A tryptophan in a loop near the end of the target chain was the most distinctive feature of this site: a broad, flat aromatic surface, with a run of leucines just before it and charged residues close by. The target was an acetyltransferase, or perhaps one domain of one, and the binder was a 75-residue minibinder. Every pose and every outcome described here was computed from predicted structures; nothing was measured at the bench.

Target sequence: MAKLEQPVLALSSGLELRPWRASDADSLVTAGQDPAIRQWNLLVVASAAEAGKRIERMHERWQNEQSAIWAIAHPDGGQAVGLIGLGDIDLAGGSAEILYWVLPAGRGRGVMVEATKRLSQWAFDDLGLHRLRLCHSMANPASCRVATKAGFSVEGTMRSALLHEDGWHDQHLHALVQGDI
Starting binder sequence: MTDRELLIEIMRLIDEFRDDDAAFRREVRRRLGPEIEAHYARVGREAGFSSVEETRERLIASARYFRRRGQGLLN

A model of the two together, with the target as the first chain:
């Protein structure tokens, strides 16, 4: 990661996973206002200037091998319609967590399933990880379907694991191991 | 203070002390101690938490997770 330029990863739908750009700042501001993104992600972005600083931090964390965060976008200058990435990267232990959200324009048509599969393959083949996890609230069936359709297996339920606006939620733990896909 | 506001305040402290976990934890106790105690008293037992200290660690874990997930950042 520190020695590698962040790649563009093509999706079969015609979308791509690309590095975030300063010009994507408005997409982050819009994401911070979206009810579903706020419910599941507690995203707080007050301005385009704050969004720009967060994009700069995404690049710093790539270089420091701490996270790997992509925009989901149409190629050739398209706006970001979502975010997917790897958090909690443990290169020595060979694991990370899949993180994502999607704006209304990117919802449906299997985009997040496709993005999750593509990123998982890159994480195994190019980054050398062997285990990925994906967690979601039990109250979020859409995220459960993304994990299941991307080939992740349920490993358990973490009771009262995460505080959302409406209280403490149980979380599903899903995992994907190298060779499962 | 609402649960959302409490998480947002913890997220702000994560940013302020991003390079000093000991300072972060000290400031969470100092600045948000009463709110965390009130949270434990209101919902901690129903959530299955056994102490204010466990409740604090669970709230911190939630804020760290949301910080990463919502902003694409790691701690």
């Amino acid at each position: 990661m520190a020695k590698l330029e962040q790649p563009v990863l093509a999706l079969s739908s015609g979308l791509e996973l690309r590095p975030w750009r300063a010009s994507d700042a408005d997409s982050l501001v819009t994401a911070g206002q979206d009810p579903a993104i706020r419910q599941w992600n507690l995203l707080v972005v007050a301005s385009a200037a704050e969004a720009g600083k967060r994009i700069e931090r995404m690049h710093e964390r790539w270089q420091n091998e701490q996270s790997a965060i992509w925009a989901i976008a149409h190629p050739d200058g398209g706006q970001a319609v979502g975010l997917i990435g790897l958090g909690d990267i443990d290169l020595a232990g060979g694991s990370a967590e899949i993180l994502y959200w999607v704006l209304p324009a990117g919802r449906g048509r299997g985009v997040m399933v496709e993005a999750t599969k593509r990123l998982s393959q890159w994480a195994f083949d190019d980054l050398g990880l062997h285990r990925l996890r994906l967690c979601h609230s039990m109250a979020n069936p859409a995220s459960c379907r993304v994990a299941t359709k991307a080939g992740f297996s349920v490993e358990g339920t973490m009771r009262s694991a995460l505080l959302h606006e409406d209280g403490w939620h149980d979380q599903h733990l899903h995992a994907l191991v190298q060779g499962d896909i | 203070m609402t649960d959302r506001e409490l998480l947002i305040e913890i997220m702000r402290l994560i940013d302020e002390f991003r390079d000093d976990d000991a300072a972060f934890r000290r400031e969470v106790r100092r600045r948000l101690g009463p709110e965390i105690e009130a949270h434990y008293a209101r919902v901690g037992r129903e959530a299955g938490f056994s102490s204010v200290e466990e409740t604090r660690e669970r709230l911190i874990a939630s804020a760290r997770y949301f910080r990463r997930r919502g902003q694409g950042l790691l701690n």

That tryptophan was W168. In the starting design, the binder's A47, F49, R58 and L59 all packed against it, while H39 hydrogen-bonded to it. Around it lay two other kinds of surface. One was greasy, made of the target's L42, L162 and L163, and met the binder's L7 and F66. The other was charged: the target's R38, D88 and E165 lay near the binder's R4 and R68. The binder's C-terminal tail, from Q71 to L74, ran along the target helix holding R54, R57, M58 and R61. This design was the first reference.

Round 1 tried S62M, in the binder's third helix. The modelled interface deteriorated badly. S62 had used its side chain to hydrogen-bond to the backbone of the target's L163; with M62 the model no longer settled on a trustworthy pose. Methionine is larger and cannot make that hydrogen bond, which probably counted against it here. The reference stood.

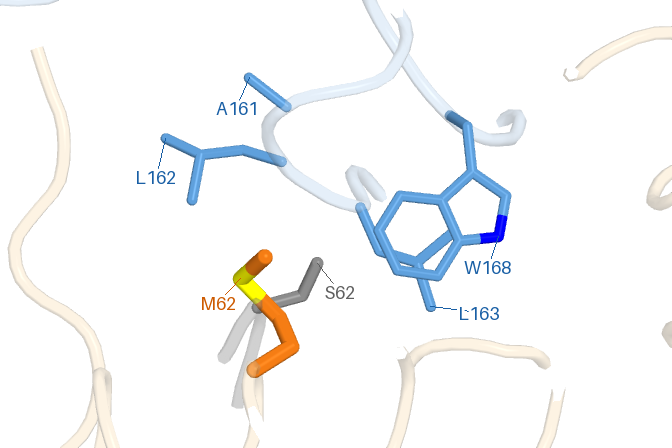
S62M, with the old side chain in gray, the new one in orange and the target's A161, L162, L163 and W168 in blue. Here and below, any dashes link polar atoms that lie close in one sampled model; some don't hold up in repeat predictions, and the text doesn't count them.

Round 2 tried V43L, in the second helix. The modelled interface deteriorated. V43 had only grazed the target's W168, and L43 did little more, touching G167 and W168 lightly. Elsewhere, the binder's F49 picked up packing on the target's S160. Nothing in these contacts explained the loss, and the edit was dropped.

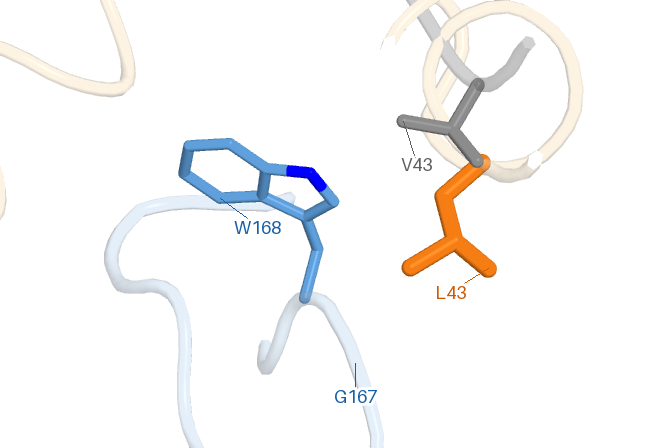
V43L beside the target's G167 and W168.

Round 3 moved to the C-terminal loop with G72A, and the modelled interface deteriorated again. G72 had lain lightly against the target's M58, S67 and I69; A72 had only a faint contact with R54. Alanine narrows the backbone shapes open to a glycine, so the tail may have followed a less suitable path. The reference was kept.

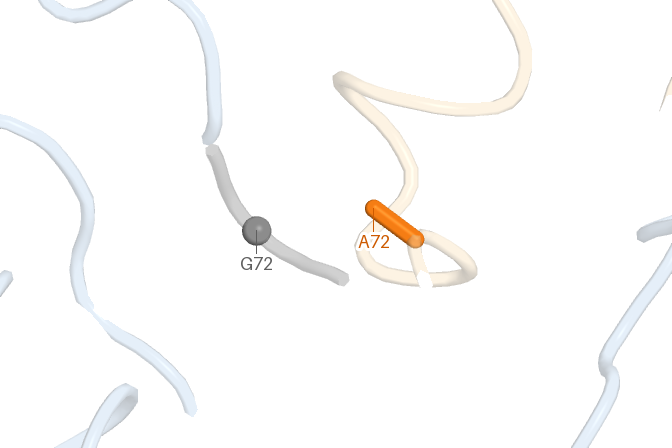
G72A, with the old binder laid onto the new pose; no target residue is close enough to be drawn.

Round 4 paired R67Q, at the end of the third helix, with G70T in the loop after it. The modelled interface came out essentially level, so the reference stayed. Neither R67 nor Q67 held a steady contact with the target. T70 did more than G70, packing on the target's N41 and L43 while its backbone hydrogen-bonded to R54, and the binder's Q71 gained hydrogen bonds to R61 and S67. These extra contacts brought no predicted benefit, a reminder that more contacts need not mean a better design.

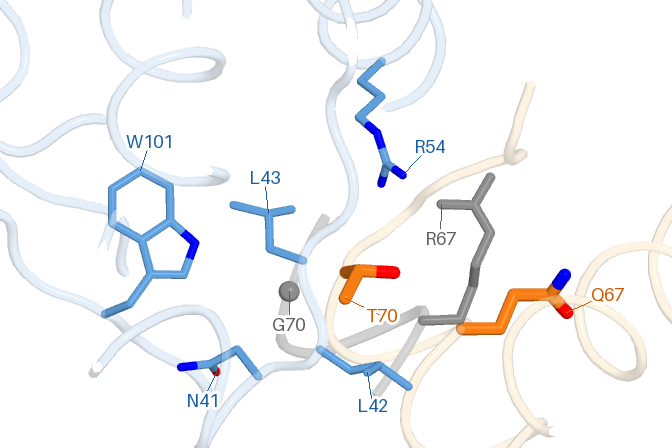
G70T and R67Q, with the target's N41, L42, L43, R54 and W101.

Round 5 combined D3L and L7F in the first helix with L74V in the tail. The modelled interface deteriorated sharply, and no dependable pose emerged. Before the edits, D3 had packed on the target's L163, L7 on L42 and L163, and L74 on G87 and D88, with a backbone hydrogen bond to R61. With three edits made together, the failure could not be pinned on any one of them. The reference was unchanged.

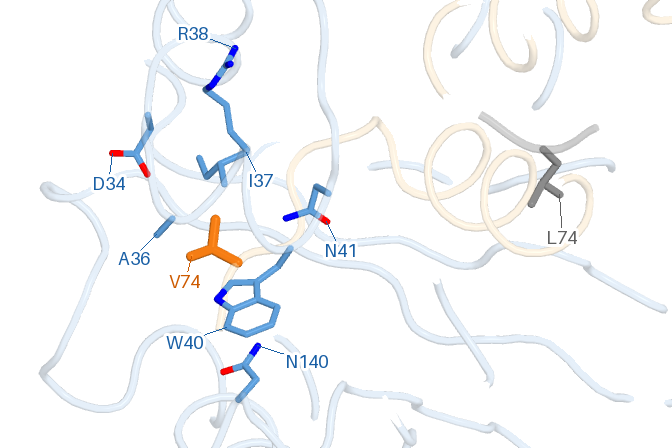
L74V, laid onto the earlier design's pose, with the target's D34, A36, I37, R38, W40, N41 and N140.

Round 6 joined D3I in the first helix to R69F at the end of the third. Again the modelled interface deteriorated sharply, and the pose was lost. D3 had packed on the target's L163 and R69 had hydrogen-bonded to N41. Neither isoleucine nor phenylalanine can replace a side-chain hydrogen bond like R69's, but the blame could not be divided between the two edits. Both were discarded.

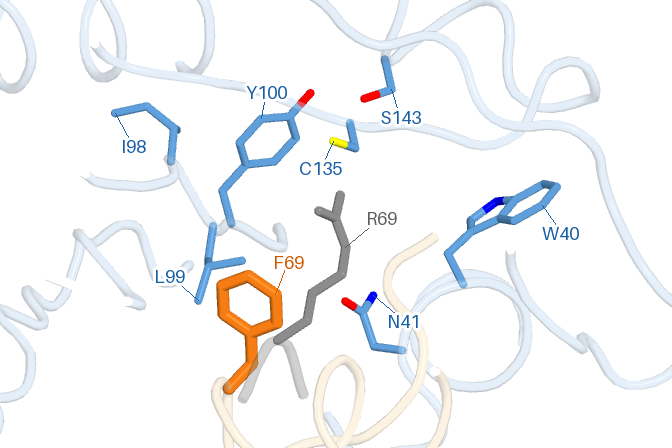
R69F, laid onto the earlier design's pose, with the target's W40, N41, I98, L99, Y100, C135 and S143.

Round 7 tested L59I, in the third helix, and the modelled interface held about even. L59 had packed on the target's W168; I59 packed on both W168 and L163, and the binder's S62 also came to rest on L163. The two side chains are similar in size and equally greasy, which would fit the small effect. The reference remained in place.

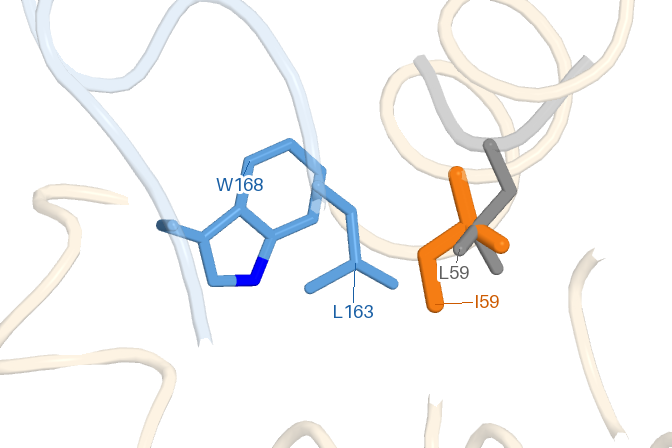
L59I against the target's L163 and W168.

Round 8 brought F66Y in the third helix together with Q71P in the tail. The modelled interface improved, and both edits were carried into a new reference. F66 had packed on the target's N41, L42, L162, L163 and H164. Y66 kept the first three and used its side chain to hydrogen-bond to the backbone of L163. P71 packed on R54, R57, M58 and R61, where Q71 had packed on R54 alone. The binder's R69 lost its hydrogen bond to N41. Tyrosine keeps an aromatic ring while adding a polar hydroxyl, a plausible advantage, but the two edits were never separated.

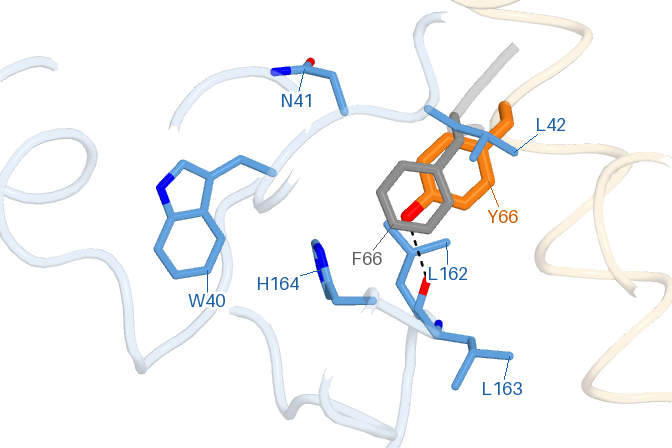
F66Y among the target's W40, N41, L42, L162, L163 and H164.

Round 9 made R69M on that new reference. The modelled interface improved once more, and M69 was kept. R69 had by then been packing only on the target's L99; M69 packed on L99, E97 and G87. An uncharged, flexible side chain probably suited the greasy L99 better than arginine did. Because this edit was made alone, the gain belonged to it.

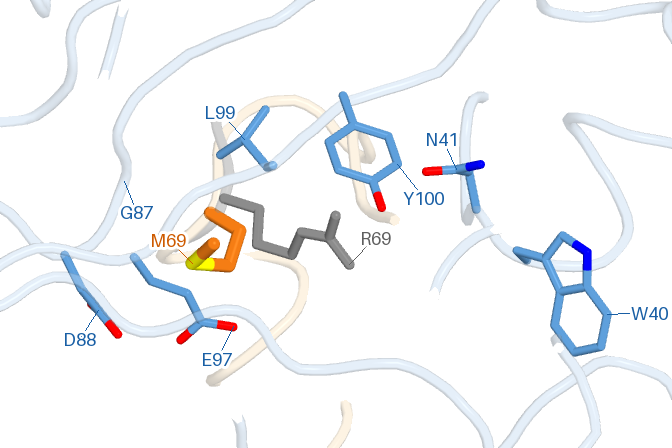
R69M with the target's W40, N41, G87, D88, E97, L99 and Y100.

Round 10 changed three positions: D3N and R4E in the first helix, and G70N in the loop. The modelled interface improved, and all three edits joined the reference. N3 packed on the target's L163 and E165 and hydrogen-bonded to the backbone of H164 and E165, where D3 had only packed on L163. R4 had sat close to the target's R38, positive beside positive; E4 formed a salt bridge with it instead. N70's side chain hydrogen-bonded to the backbone of N41. Swapping a charge clash for an attraction was a likely help, but the whole pose also shifted, so no single edit could claim the gain.

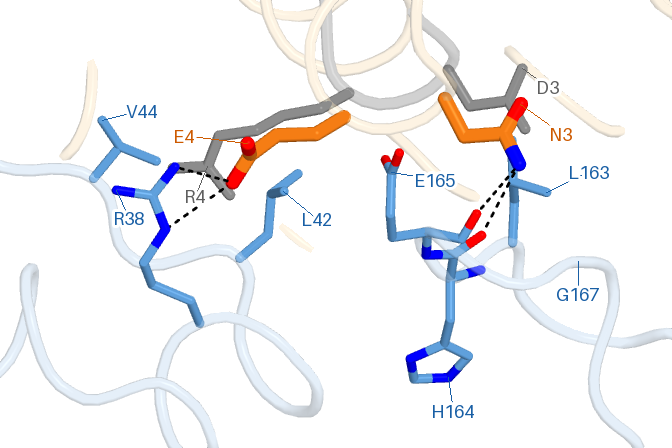
R4E and D3N, with the target's R38, L42, V44, L163, H164, E165 and G167.

Round 11 put N3S on this reference, and the modelled interface deteriorated. S3 still packed on the target's L163 and E165, but the hydrogen bonds N3 had made to H164 and E165 were gone. Serine is shorter and lacks asparagine's amide, which may be why. N3 stayed.

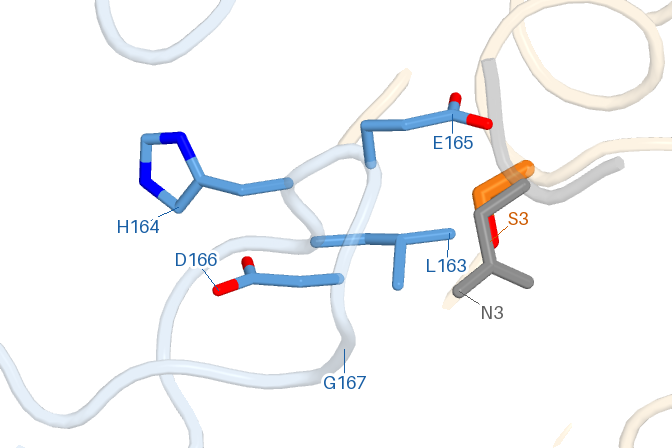
N3S beside the target's L163, H164, E165, D166 and G167.

Round 12 reversed a charge with R68E, and the modelled interface was little changed. R68 had packed on the target's D88; E68 turned to a salt bridge with R61 and packed on L99. With both charges represented nearby on the target, either sign could apparently find a partner. R68 was retained.

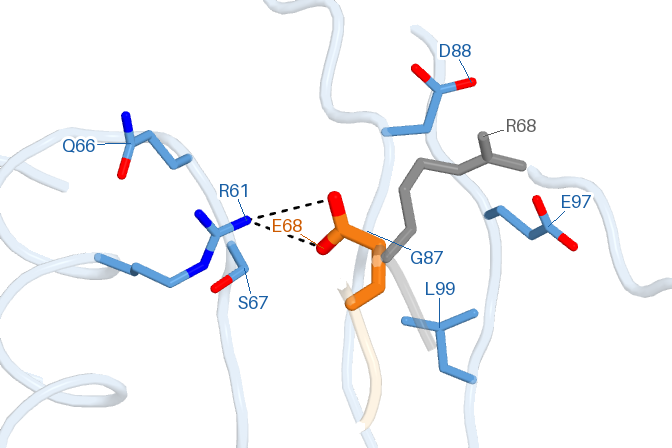
R68E with the target's R61, Q66, S67, G87, D88, E97 and L99.

Round 13 returned to V43L, now on the altered binder. This time the modelled interface improved, and L43 entered the reference. Its own contacts were as slight as before, a light touch on the target's G167 and W168. The binder's R58 lost a hydrogen bond to the backbone of R159, and L73 its packing on R54. The contacts did not account for the gain, nor for why the same edit had failed earlier; the surrounding sequence evidently mattered.

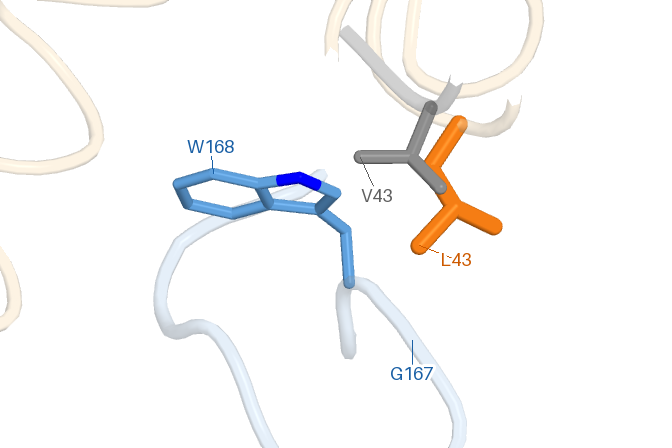
V43L beside the target's G167 and W168.

Round 14 paired E4Q in the first helix with L59Y in the third. The modelled interface deteriorated severely. Q4 lost the salt bridge to the target's R38, though its backbone still hydrogen-bonded to E165. Y59 packed on L163 and W168, but the binder's H39 lost its contacts with those same two residues. The bulkier tyrosine may have crowded H39 out, though the pair of edits left that unproven. The reference held.

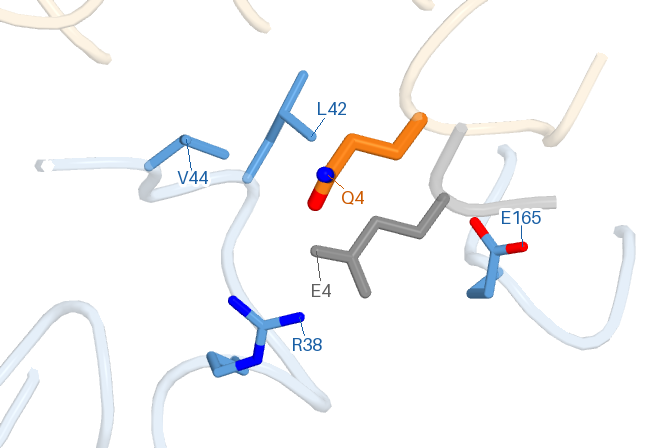
E4Q with the target's R38, L42, V44 and E165.

Round 15 placed a large ring in the second helix with A47F, and the modelled interface deteriorated. A47 had packed on the target's W168 while its backbone hydrogen-bonded to S160. F47 kept the packing but lost the hydrogen bond. The added bulk probably pushed the backbone out of reach. A47 was restored.

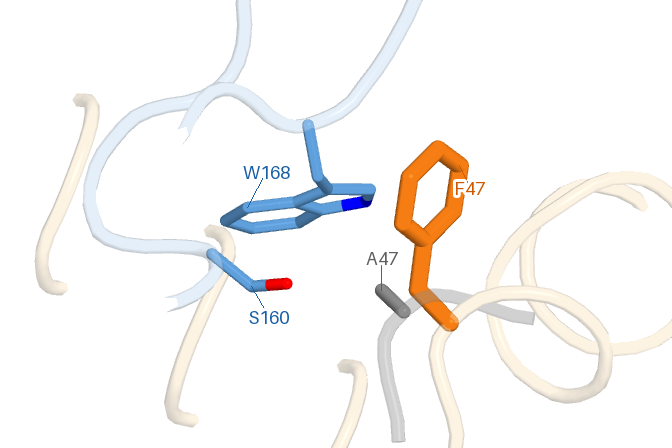
A47F with the target's S160 and W168.

Round 16 tried E4Q again, this time with N70Q. The modelled interface finished roughly level, and the reference was not replaced. Q4 gave up the salt bridge to the target's R38 yet kept its packing on L42 and its backbone hydrogen bond to E165. Q70 hydrogen-bonded to the backbone of L42 and V44 and to R54, in place of N70's bond to the backbone of N41. Those new bonds may have offset the lost charge pair.

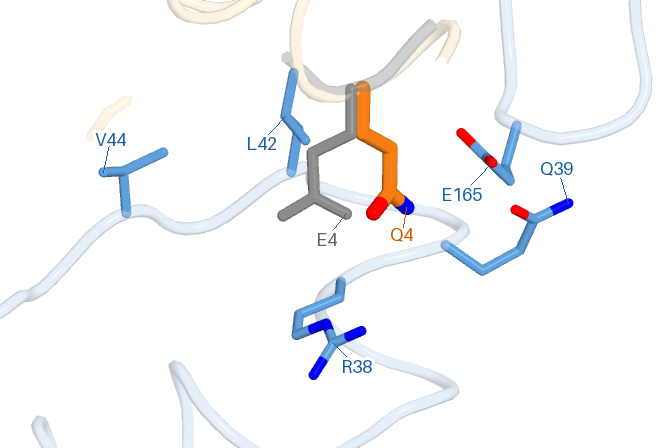
E4Q with the target's R38, Q39, L42, V44 and E165.

The best design overall was therefore the reference set in round 13, carrying D3N, R4E, V43L, F66Y, R69M, G70N and Q71P. Its modelled interface was much improved over the start.

Final binder sequence: MTNEELLIEIMRLIDEFRDDDAAFRREVRRRLGPEIEAHYARLGREAGFSSVEETRERLIASARYYRRMNPGLLN

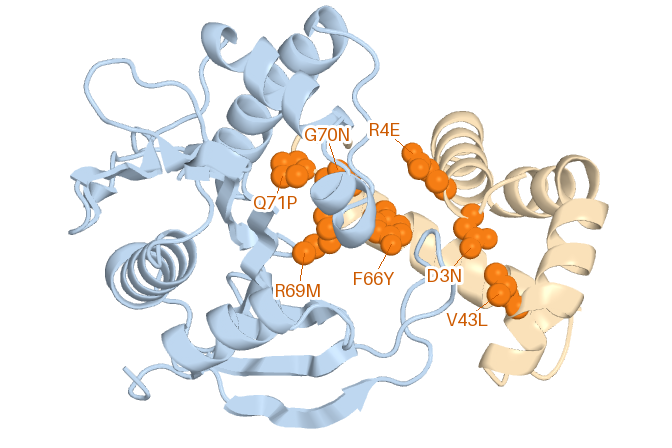
The whole final complex, with the target in pale blue, the binder in pale orange and the side chains that differ from the start as orange spheres.

Taken together, the predictions favored a binder that treated W168 and its neighbors as a tight, mostly greasy surface. Position 47 called for a small residue, and position 59 for a leucine or isoleucine; tyrosine there was suspect, though it was tested only alongside E4Q. Position 62 favored a small polar side chain that could reach the backbone of L163, not a long greasy one. At position 66, an aromatic ring with a hydroxyl looked promising, though its gain was shared with P71.

Toward L99, position 69 favored methionine over arginine, while phenylalanine failed only in company with D3I. Beside H164 and E165, position 3 favored asparagine over serine. Near R38, position 4 seemed better served by a negative or neutral side chain than a positive one, although that rested on combined edits. Glycine was preferred over alanine at position 72, while positions 68 and 70 tolerated several choices. Leucine at 43 helped only in the later background, so an edit that fails once may merit another trial after its surroundings change.